The target is a histidine phosphatase family protein from Pseudomonas.

Target sequence: MPIRLSFICHARTEAQRLGRFPQDEPAESKSLEKAGQLATVLKKPVRILCAPETRTLQTAHALGSEIEIVPALEEYDFGDWRGQSLSDLQESTPQALADWLSNPYAAPHHGESVQDLCLRVGAWLDEFREEGHFAVVTHPFVIRAAILHALAASTASFNLIDIEPLAVVDLRFNERWRLRF

Starting nanobody, numbered sequentially along its chain: QVQLQESGGGLVQAGGSLRLSCAASGRTLRDLHIGWFRQAPGKEREFVAAVRGYSGSTYYADSVKGRFTISRDNAKNTVFLQMNSLKPEDTAVYYCAGVIVARNLRSPDNYDYWGKGTQVTVSS

The predicted pose of the binder on its target:
């Protein structure tokens, strides 16, 4: 049963530009224009799966009109760190930040650990059973988790993967998930 | 349209136990983050416990850690709160709440769906 998931990172937000952890901010209009251009490069229209946040919905609507909301693709829960800048956390709670960056089981912000995120994304991938090509509009951390799952890679590699706004990552299933460039 | 219905409240002596149920309809538990909150007379609604939809990860207020356990039965689409070693200060109306997109699950302002509540009274 061939499956192709084209994971698409949401369009850029002000939070990303300013080095802040995300909240409910919208995507920037210039980046949404680029998302519309990406739609013309994607092949024949496919079903769009979308994380529930405003920034992912705006990006998905720039790609097409047949959108299904998938709660399992929601943003990493940054807990108490929502909206805060990395520089402020380095100043106020440097040990919590260091623990978070080095330990995939840590959740000093009272949200998700990296391990928790990887488990939910991996479970979603392994339960996905619809043949065809889907665009999957979601978040950088979710895409990192999807890549690690496809590669059977350690969560130690999570912070070695950078996902830029509107990046496209192809995962293909034929007996197992494979990362395709 | 998600609907939540609590049950299992009642009167119990200090040191006793109760099990609350929250039956969900309109959406599967895998798509919902569920929290338990409580409100004593004259006080603000406070966080008790929560469970994430897809992952099943659980969170507890410090005041109930080790005494309360949140769990799910996906076949019945029901969340439970097992309350052990109850104290008079646990006396409150207990509410089940739900939301599809998690933010801070400890804040009642981040939940969209609420049950009507069930009274728990702990006598000394």
């Amino acid at each position: 049963m061939p499956i192709r998931l084209s994971f698409i990172c949401h369009a850029r937000t002000e939070a990303q530009r300013l080095g802040r952890f995300p909240q409910d901010e919208p995507a920037e209009s210039k980046s949404l224009e680029k998302a519309g251009q990406l739609a013309t490069v994607l092949k024949k229209p496919v079903r769009i799966l979308c994380a529930p946040e405003t920034r992912t919905l705006q990006t998905a609507h720039a790609l097409g009109s047949e959108i299904e909301i998938v709660p399992a693709l929601e943003e990493y829960d940054f807990g108490d760190w929502r909206g805060q800048s990395l520089s402020d956390l380095q100043e106020s709670t440097p040990q919590a930040l260091a623990d978070w960056l080095s330990n995939p089981y840590a959740a000093p912000h009272h949200g998700e650990s990296v391990q928790d995120l990887c488990l939910r994304v991996g479970a979603w991938l392994d339960e996905f059973r619809e043949e065809g090509h889907f665009a999957v509009v979601t978040h950088p951390f979710v895409i990192r988790a999807a890549i690690l799952h496809a590669l059977a890679a350690s969560t130690a590699s999570f912070n070695l993967i950078d996902i830029e706004p509107l990046a496209v990552v192809d995962l293909r299933f034929n007996e197992r998930w494979r990362l395709r460039f | 349209q998600v609907q939540l219905q609590e049950s299992g409240g009642g009167l119990v002596q200090a040191g006793g136990s109760l099990r609350l149920s929250c039956a969900a309809s309109g959406r599967t538990l895998r798509d919902l983050h569920i929290g338990w909150f409580r409100q004593a007379p004259g006080k603000e609604r406070e966080f008790v416990a929560a469970v994430r939809g897809y992952s099943g990860s659980t969170y507890y207020a410090d005041s109930v850690k080790g005494r309360f356990t949140i769990s799910r039965d996906n076949a019945k689409n029901t969340v439970f709160l097992q309350m052990n070693s109850l104290k008079p200060e646990d006396t409150a109306v207990y509410y089940c709440a739900g939301v599809i997109v998690a933010r801070n699950l400890r804040s009642p302002d981040n939940y969209d769906y609420w049950g009507k509540g069930t009274q728990v009274t702990v006598s000394s």

All structures and outcomes here reflect how a prediction model sees the interface, and none comes from an experiment.

What happens when the binder takes His33→Arg, Tyr54→Ile and Val101→Tyr? In the starting design, our first reference, His33 (CDR1) hydrogen-bonds to target Glu74, and Val101 (CDR3) rests against target Pro52 and Glu53. Tyr54 (CDR2) lies against the target's Ala72, Arg120, Ala123 and Trp124 and hydrogen-bonds to its Glu127. By the model, this candidate is less likely to bind. It has no reliable placement, so its contacts are unknown, though losing Tyr54's ring and hydroxyl is one plausible cost.

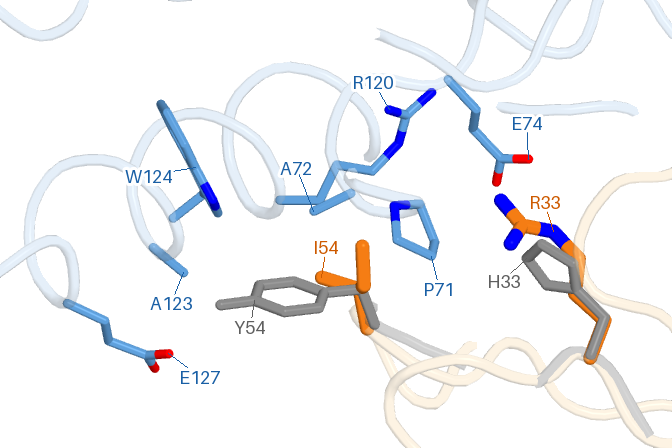
Tyr54→Ile and His33→Arg, laid onto the reference pose near Glu74, Arg120 and Trp124, with old side chains gray, new ones orange and target residues blue. Dashes in these pictures mark polar contacts in a single prediction; some don't hold up in repeat predictions, and the text doesn't count them.

How do Tyr54→Val and Ser55→Arg compare? Both sit in CDR2, where Ser55 joins Tyr54 in touching target Arg120. Predicted binding is much weaker, and the model cannot settle on a pose. Valine may cover too little of the tyrosine's patch, and Arg55 could be repelled by Arg120.

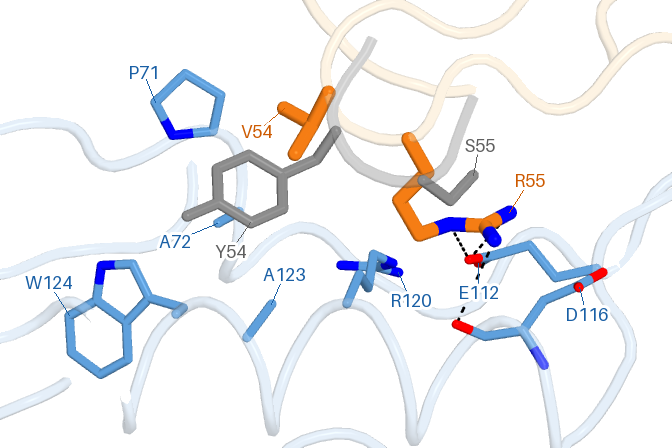
Tyr54→Val and Ser55→Arg with target Ala72, Asp116, Arg120 and Trp124.

What about Arg103→Asn and Ser107→Gln in CDR3? Arg103 forms a salt bridge with target Asp24 and leans on target Arg82, while Ser107 has no lasting partner. This candidate is predicted to bind much more tightly and becomes the reference. Asn103 still touches Arg82, Gln107 remains unengaged, and the backbone of binder Asn104 gains a hydrogen bond to target Asp77. Removing a positive charge beside Arg82 may be worth more than the lost salt bridge, although neither substitution is tested alone.

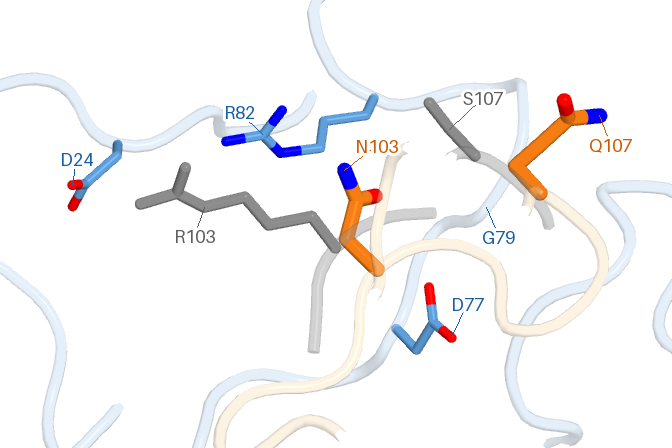
Arg103→Asn and Ser107→Gln with target Asp24, Asp77 and Arg82.

Where do Tyr54→Lys, Tyr59→Ala and Leu105→Arg lead? Tyr54 holds its original contacts, Tyr59 in CDR2 now hydrogen-bonds to target Asp116, and Leu105 in CDR3 grazes target Asp77 and His110. The model rates binding far less likely and offers no dependable pose. Two hydrogen-bonding rings disappear at once, and lysine may sit poorly beside target Arg120.

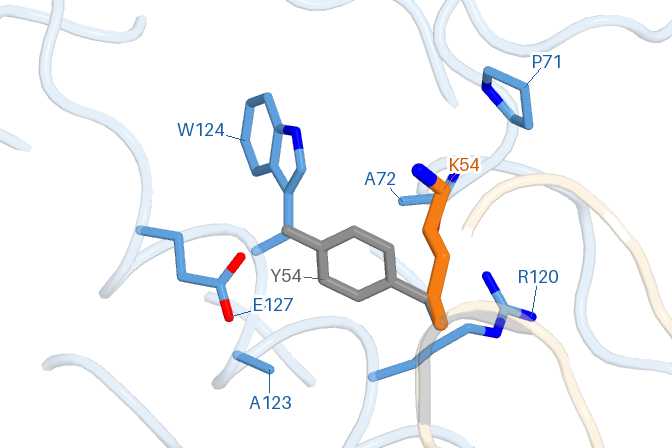
Tyr54→Lys, laid onto the reference pose near target Arg120, Trp124 and Glu127.

What is the effect of Ser57→Lys with Asn104→Gly? Ser57 in CDR2 hydrogen-bonds to target Asp116. Asn104 touches target Gly79 and hydrogen-bonds to Asp80 and, through its backbone, Asp77. Binding is predicted to tighten, making this the new reference. Lys57 forms a salt bridge with Asp116 and lies against target Glu112, while Gly104 only brushes Arg82.

The pose also shifts. Binder Arg52 gains a salt bridge to target Glu74, Tyr54 gains a hydrogen bond to the Trp124 backbone, and Tyr59 trades Asp116 for Asp77, while binder Ala102 loses its backbone bond to Glu74. Lysine plausibly suits its acidic neighbours, and glycine may let CDR3 settle differently.

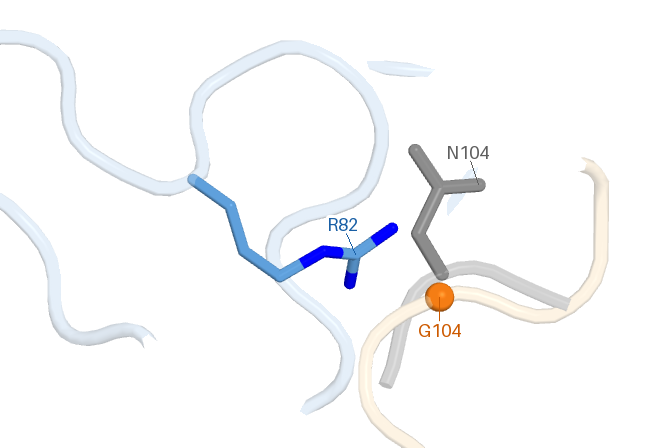
Asn104→Gly beside target Arg82, with the old binder laid onto the new pose.

How does CDR3 respond to Val101→Phe, Arg106→Leu and Asn110→Thr? Val101 touches target Pro52 and Glu53, Arg106 rests on target His110, and binder Asn110 has no consistent contact. By the model, the candidate is far more likely to bind, so it takes over as the reference. Phe101 spans target Asp24, Pro52, Glu53 and Glu74, Leu106 stays on His110, and Thr110 hydrogen-bonds to Arg82.

In another shift of pose, binder Ile100 meets target Pro52 and Pro71, while Arg52 gives up its bridge to Glu74. The larger ring probably fills space that valine left open, but the gain belongs to the three substitutions together.

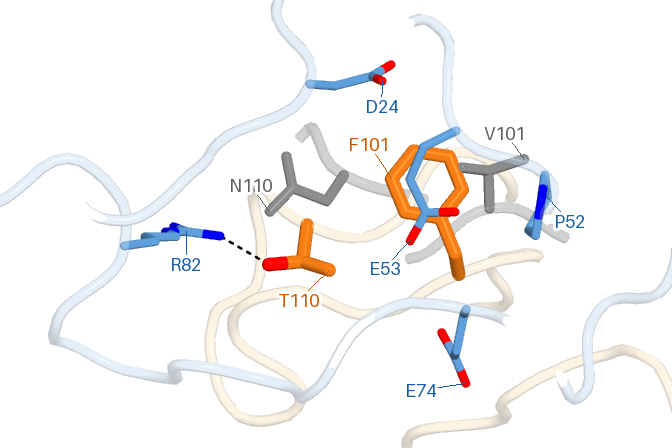
Val101→Phe and Asn110→Thr with target Asp24, Pro52, Glu53, Glu74 and Arg82.

What follows from Tyr54→Glu and Leu106→Phe? Tyr54 now covers target Ala72, Arg120 and Trp124, with hydrogen bonds to Glu127 and the Trp124 backbone. Leu106 touches target His110. Much weaker binding is predicted, with no trustworthy pose. Glutamate lacks the ring and may repel Glu127, while the part played by Phe106 is unknown.

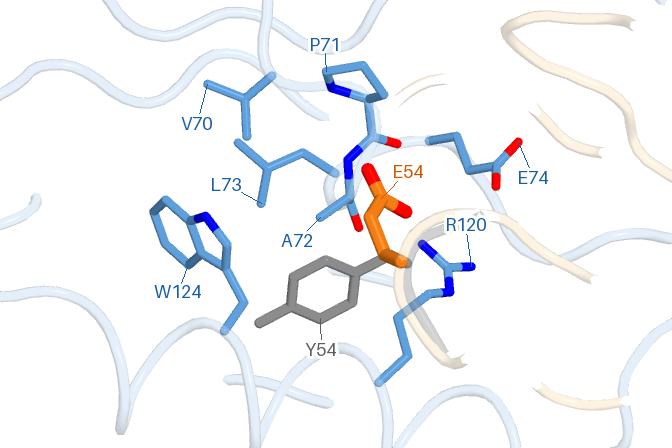
Tyr54→Glu, laid onto the reference pose near target Ala72, Arg120 and Trp124.

And Arg52→Asn together with Ala102→Asn? Binder Arg52, in CDR2, lies against target Asp77 and Glu112 and forms a salt bridge with Asp77. Ala102 again bonds to target Glu74 through its backbone. The modelled likelihood of binding falls sharply, and the placement is uncertain. A short, neutral asparagine cannot replace that salt bridge, and a larger residue at 102 may disturb the loop.

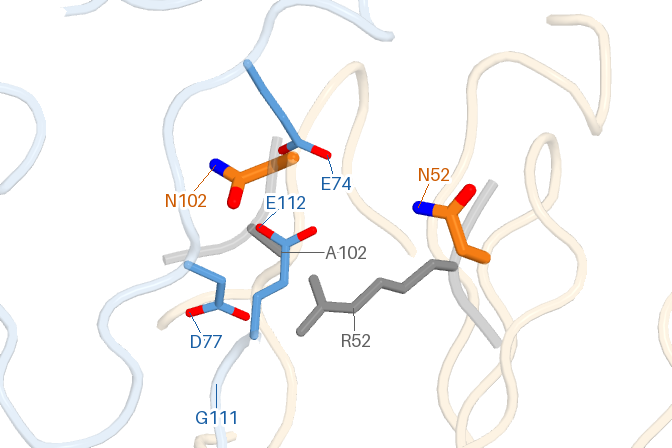
Ala102→Asn and Arg52→Asn, laid onto the reference pose near target Glu74, Asp77 and Glu112.

What does the model make of Tyr54→Phe and Leu105→Asn? Tyr54 has the same packing and two hydrogen bonds, and the Leu105 backbone now bonds to target Asp77. It predicts far weaker binding and finds no convincing pose. Phenylalanine keeps the ring without the hydroxyl, which may matter, but Asn105 could also unsettle CDR3.

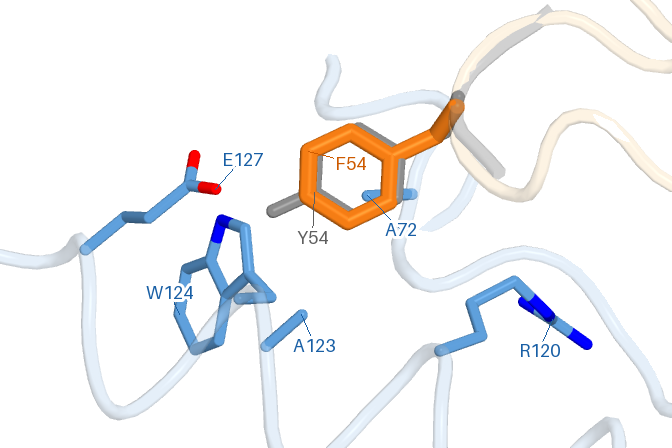
Tyr54→Phe with target Ala72, Arg120, Trp124 and Glu127.

How do Arg27→Met and Phe101→Arg fare? Arg27 in CDR1 just reaches target Pro71, and Phe101 covers target Asp24, Pro52, Glu53 and Glu74. This candidate is predicted to bind more weakly. Met27 finds no stable partner. Arg101 forms a salt bridge with Asp24 and keeps Pro52 and Glu53, but leaves Glu74. Binder Arg52 adds bridges to target Glu74 and Glu112, while Leu105 loses its bond to Asp77. The extra charge pairs apparently fail to repay the lost ring packing and backbone bond.

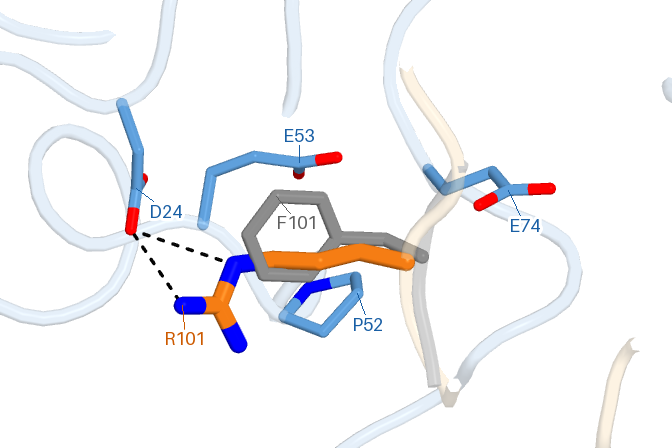
Phe101→Arg with target Asp24, Pro52, Glu53 and Glu74.

What if Tyr54→Phe is paired with Ala102→Leu? In the reference, Tyr54 hydrogen-bonds to target Trp124 and Glu127, and the Ala102 backbone to Glu74. Binding is much less likely, by the model, though a pose survives. Phe54 still lies on the same patch but makes neither hydrogen bond. Leu102 keeps the backbone bond and touches target Asp77. Binder Arg52 stops packing on Asp77 and, despite new salt bridges, comes close to the like-charged target Arg120. Both the missing hydroxyl and crowding by leucine could contribute.

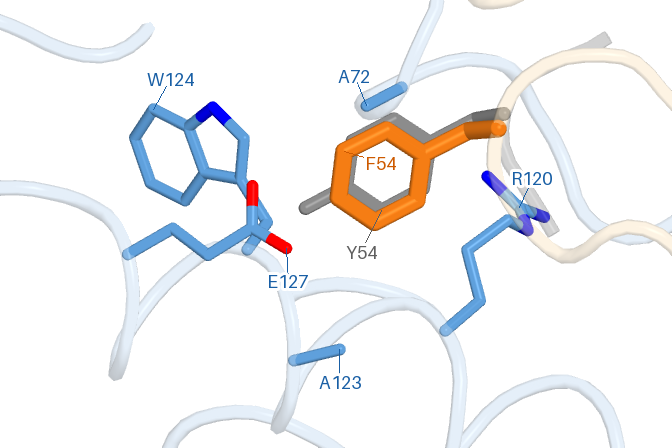
Tyr54→Phe with target Arg120, Ala123, Trp124 and Glu127.

What comes of Tyr54→Trp and Phe101→Lys? The outgoing rings sit on the target's Arg120–Trp124 patch and its Pro52–Glu74 patch, respectively. The prediction is weaker binding. Trp54 preserves the packing and hydrogen-bonds to the Arg120 backbone in place of tyrosine's two bonds. Lys101 forms a salt bridge with target Asp24 but loses Glu74, and Leu105 again lets go of Asp77. The resemblance to the Arg101 candidate suggests that position 101 carries some of the cost, leaving tryptophan's own effect unclear.

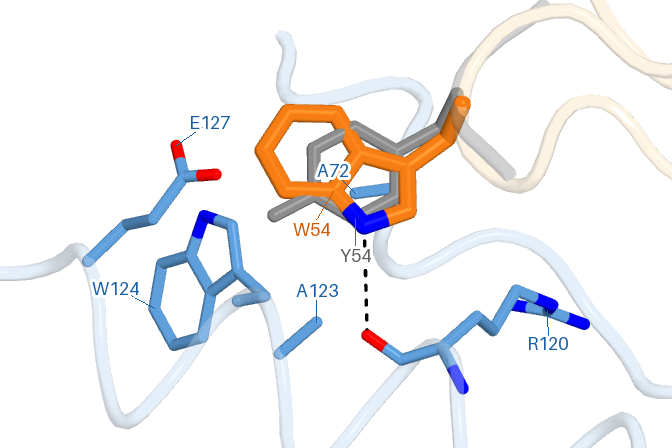
Tyr54→Trp with target Ala72, Arg120, Trp124 and Glu127.

How does the binder behave with Asn103→Tyr and Leu105→Asn? Asn103 now hydrogen-bonds to the backbones of target Pro22 and Phe78, rests on Arg82 and bonds to it through its own backbone. Leu105 holds Asp77. The candidate is predicted to bind far more weakly and lacks a reliable pose. Tyrosine may be too bulky for asparagine's niche, though Asn105 also appeared in an earlier large loss.

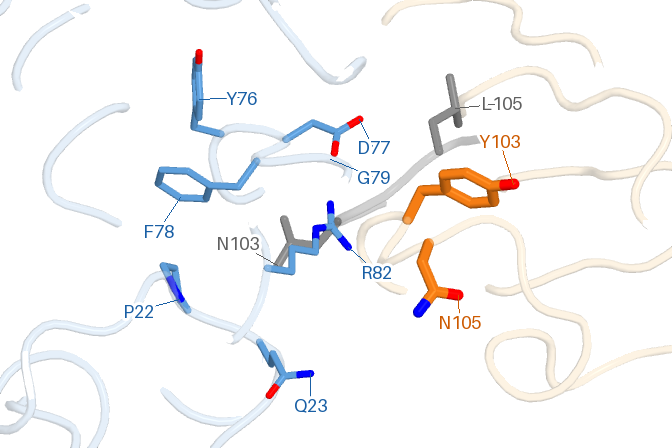
Asn103→Tyr and Leu105→Asn with target Pro22, Asp77, Phe78 and Arg82.

What about Tyr59→Phe with Asn103→Leu? Tyr59 now only skims target Gly111 and Asp116, whereas Asn103 bonds to target Pro22, Phe78 and Arg82. The model finds binding much less likely and cannot place the binder with confidence. Leucine is close to asparagine in size but has no hydrogen-bonding side chain, making it the likelier cause.

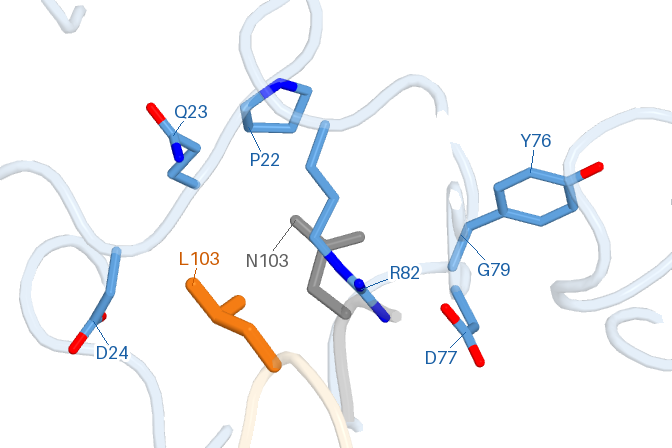
Asn103→Leu with target Pro22, Asp24, Asp77 and Arg82.

What do Arg27→Tyr, Tyr59→Gln and Gly104→Ser do? Arg27 lightly touches target Pro71, Tyr59 skims Gly111 and Asp116, and the Gly104 backbone now hydrogen-bonds to Asp77. Predicted binding weakens greatly, with no settled pose. The loop may now need a shape that glycine adopts most easily, but the contacts do not single out a cause.

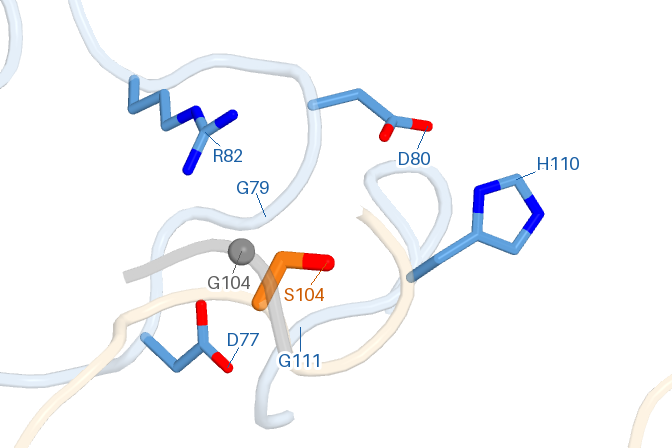
Gly104→Ser, laid onto the reference pose near target Asp77, Gly79, Asp80 and Arg82.

The best design overall is the sixth candidate, which carries Ser57→Lys, Val101→Phe, Arg103→Asn, Asn104→Gly, Arg106→Leu, Ser107→Gln and Asn110→Thr. It has a confidently modelled interface and is predicted to bind much more tightly than the starting nanobody.

Final sequence: QVQLQESGGGLVQAGGSLRLSCAASGRTLRDLHIGWFRQAPGKEREFVAAVRGYSGKTYYADSVKGRFTISRDNAKNTVFLQMNSLKPEDTAVYYCAGVIFANGLLQPDTYDYWGKGTQVTVSS

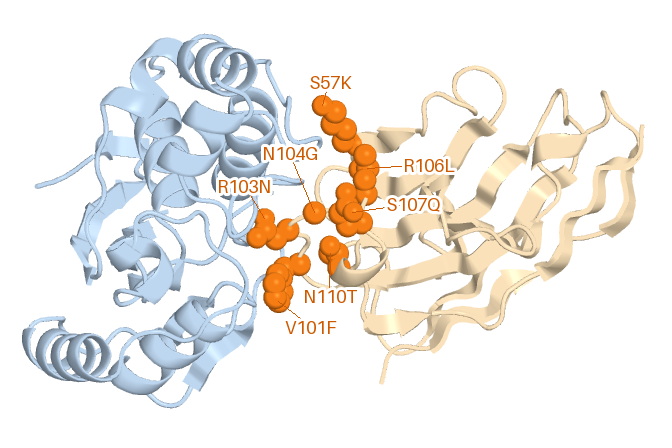
The final complex, with the target pale blue, the binder pale orange and side chains that differ from the start as orange spheres.

For this target, the predictions favor two aromatic anchors on the binder. Tyr54 supplies a ring for target Ala72, Arg120 and Trp124 and a hydroxyl for hydrogen bonding, while Phe101 covers target Pro52, Glu53 and Glu74. They also favor positive side chains at binder positions 30, 52 and 57, facing target Glu127, Asp77 and Asp116.

In CDR3, they favor a small residue at 102, a compact polar asparagine at 103, glycine at 104 and leucine at 105, with the backbone bonding to target Glu74, Asp77 and Arg82. Binder Gln107, Asp109 and Thr110 add polar or acidic partners around Arg82.

The predictions discourage replacing Tyr54, trading Phe101 for a positive charge, removing the charge at 52, enlarging 102, or putting arginine or a hydrophobic residue at 103. Because substitutions always come in groups, each of these preferences remains an inference.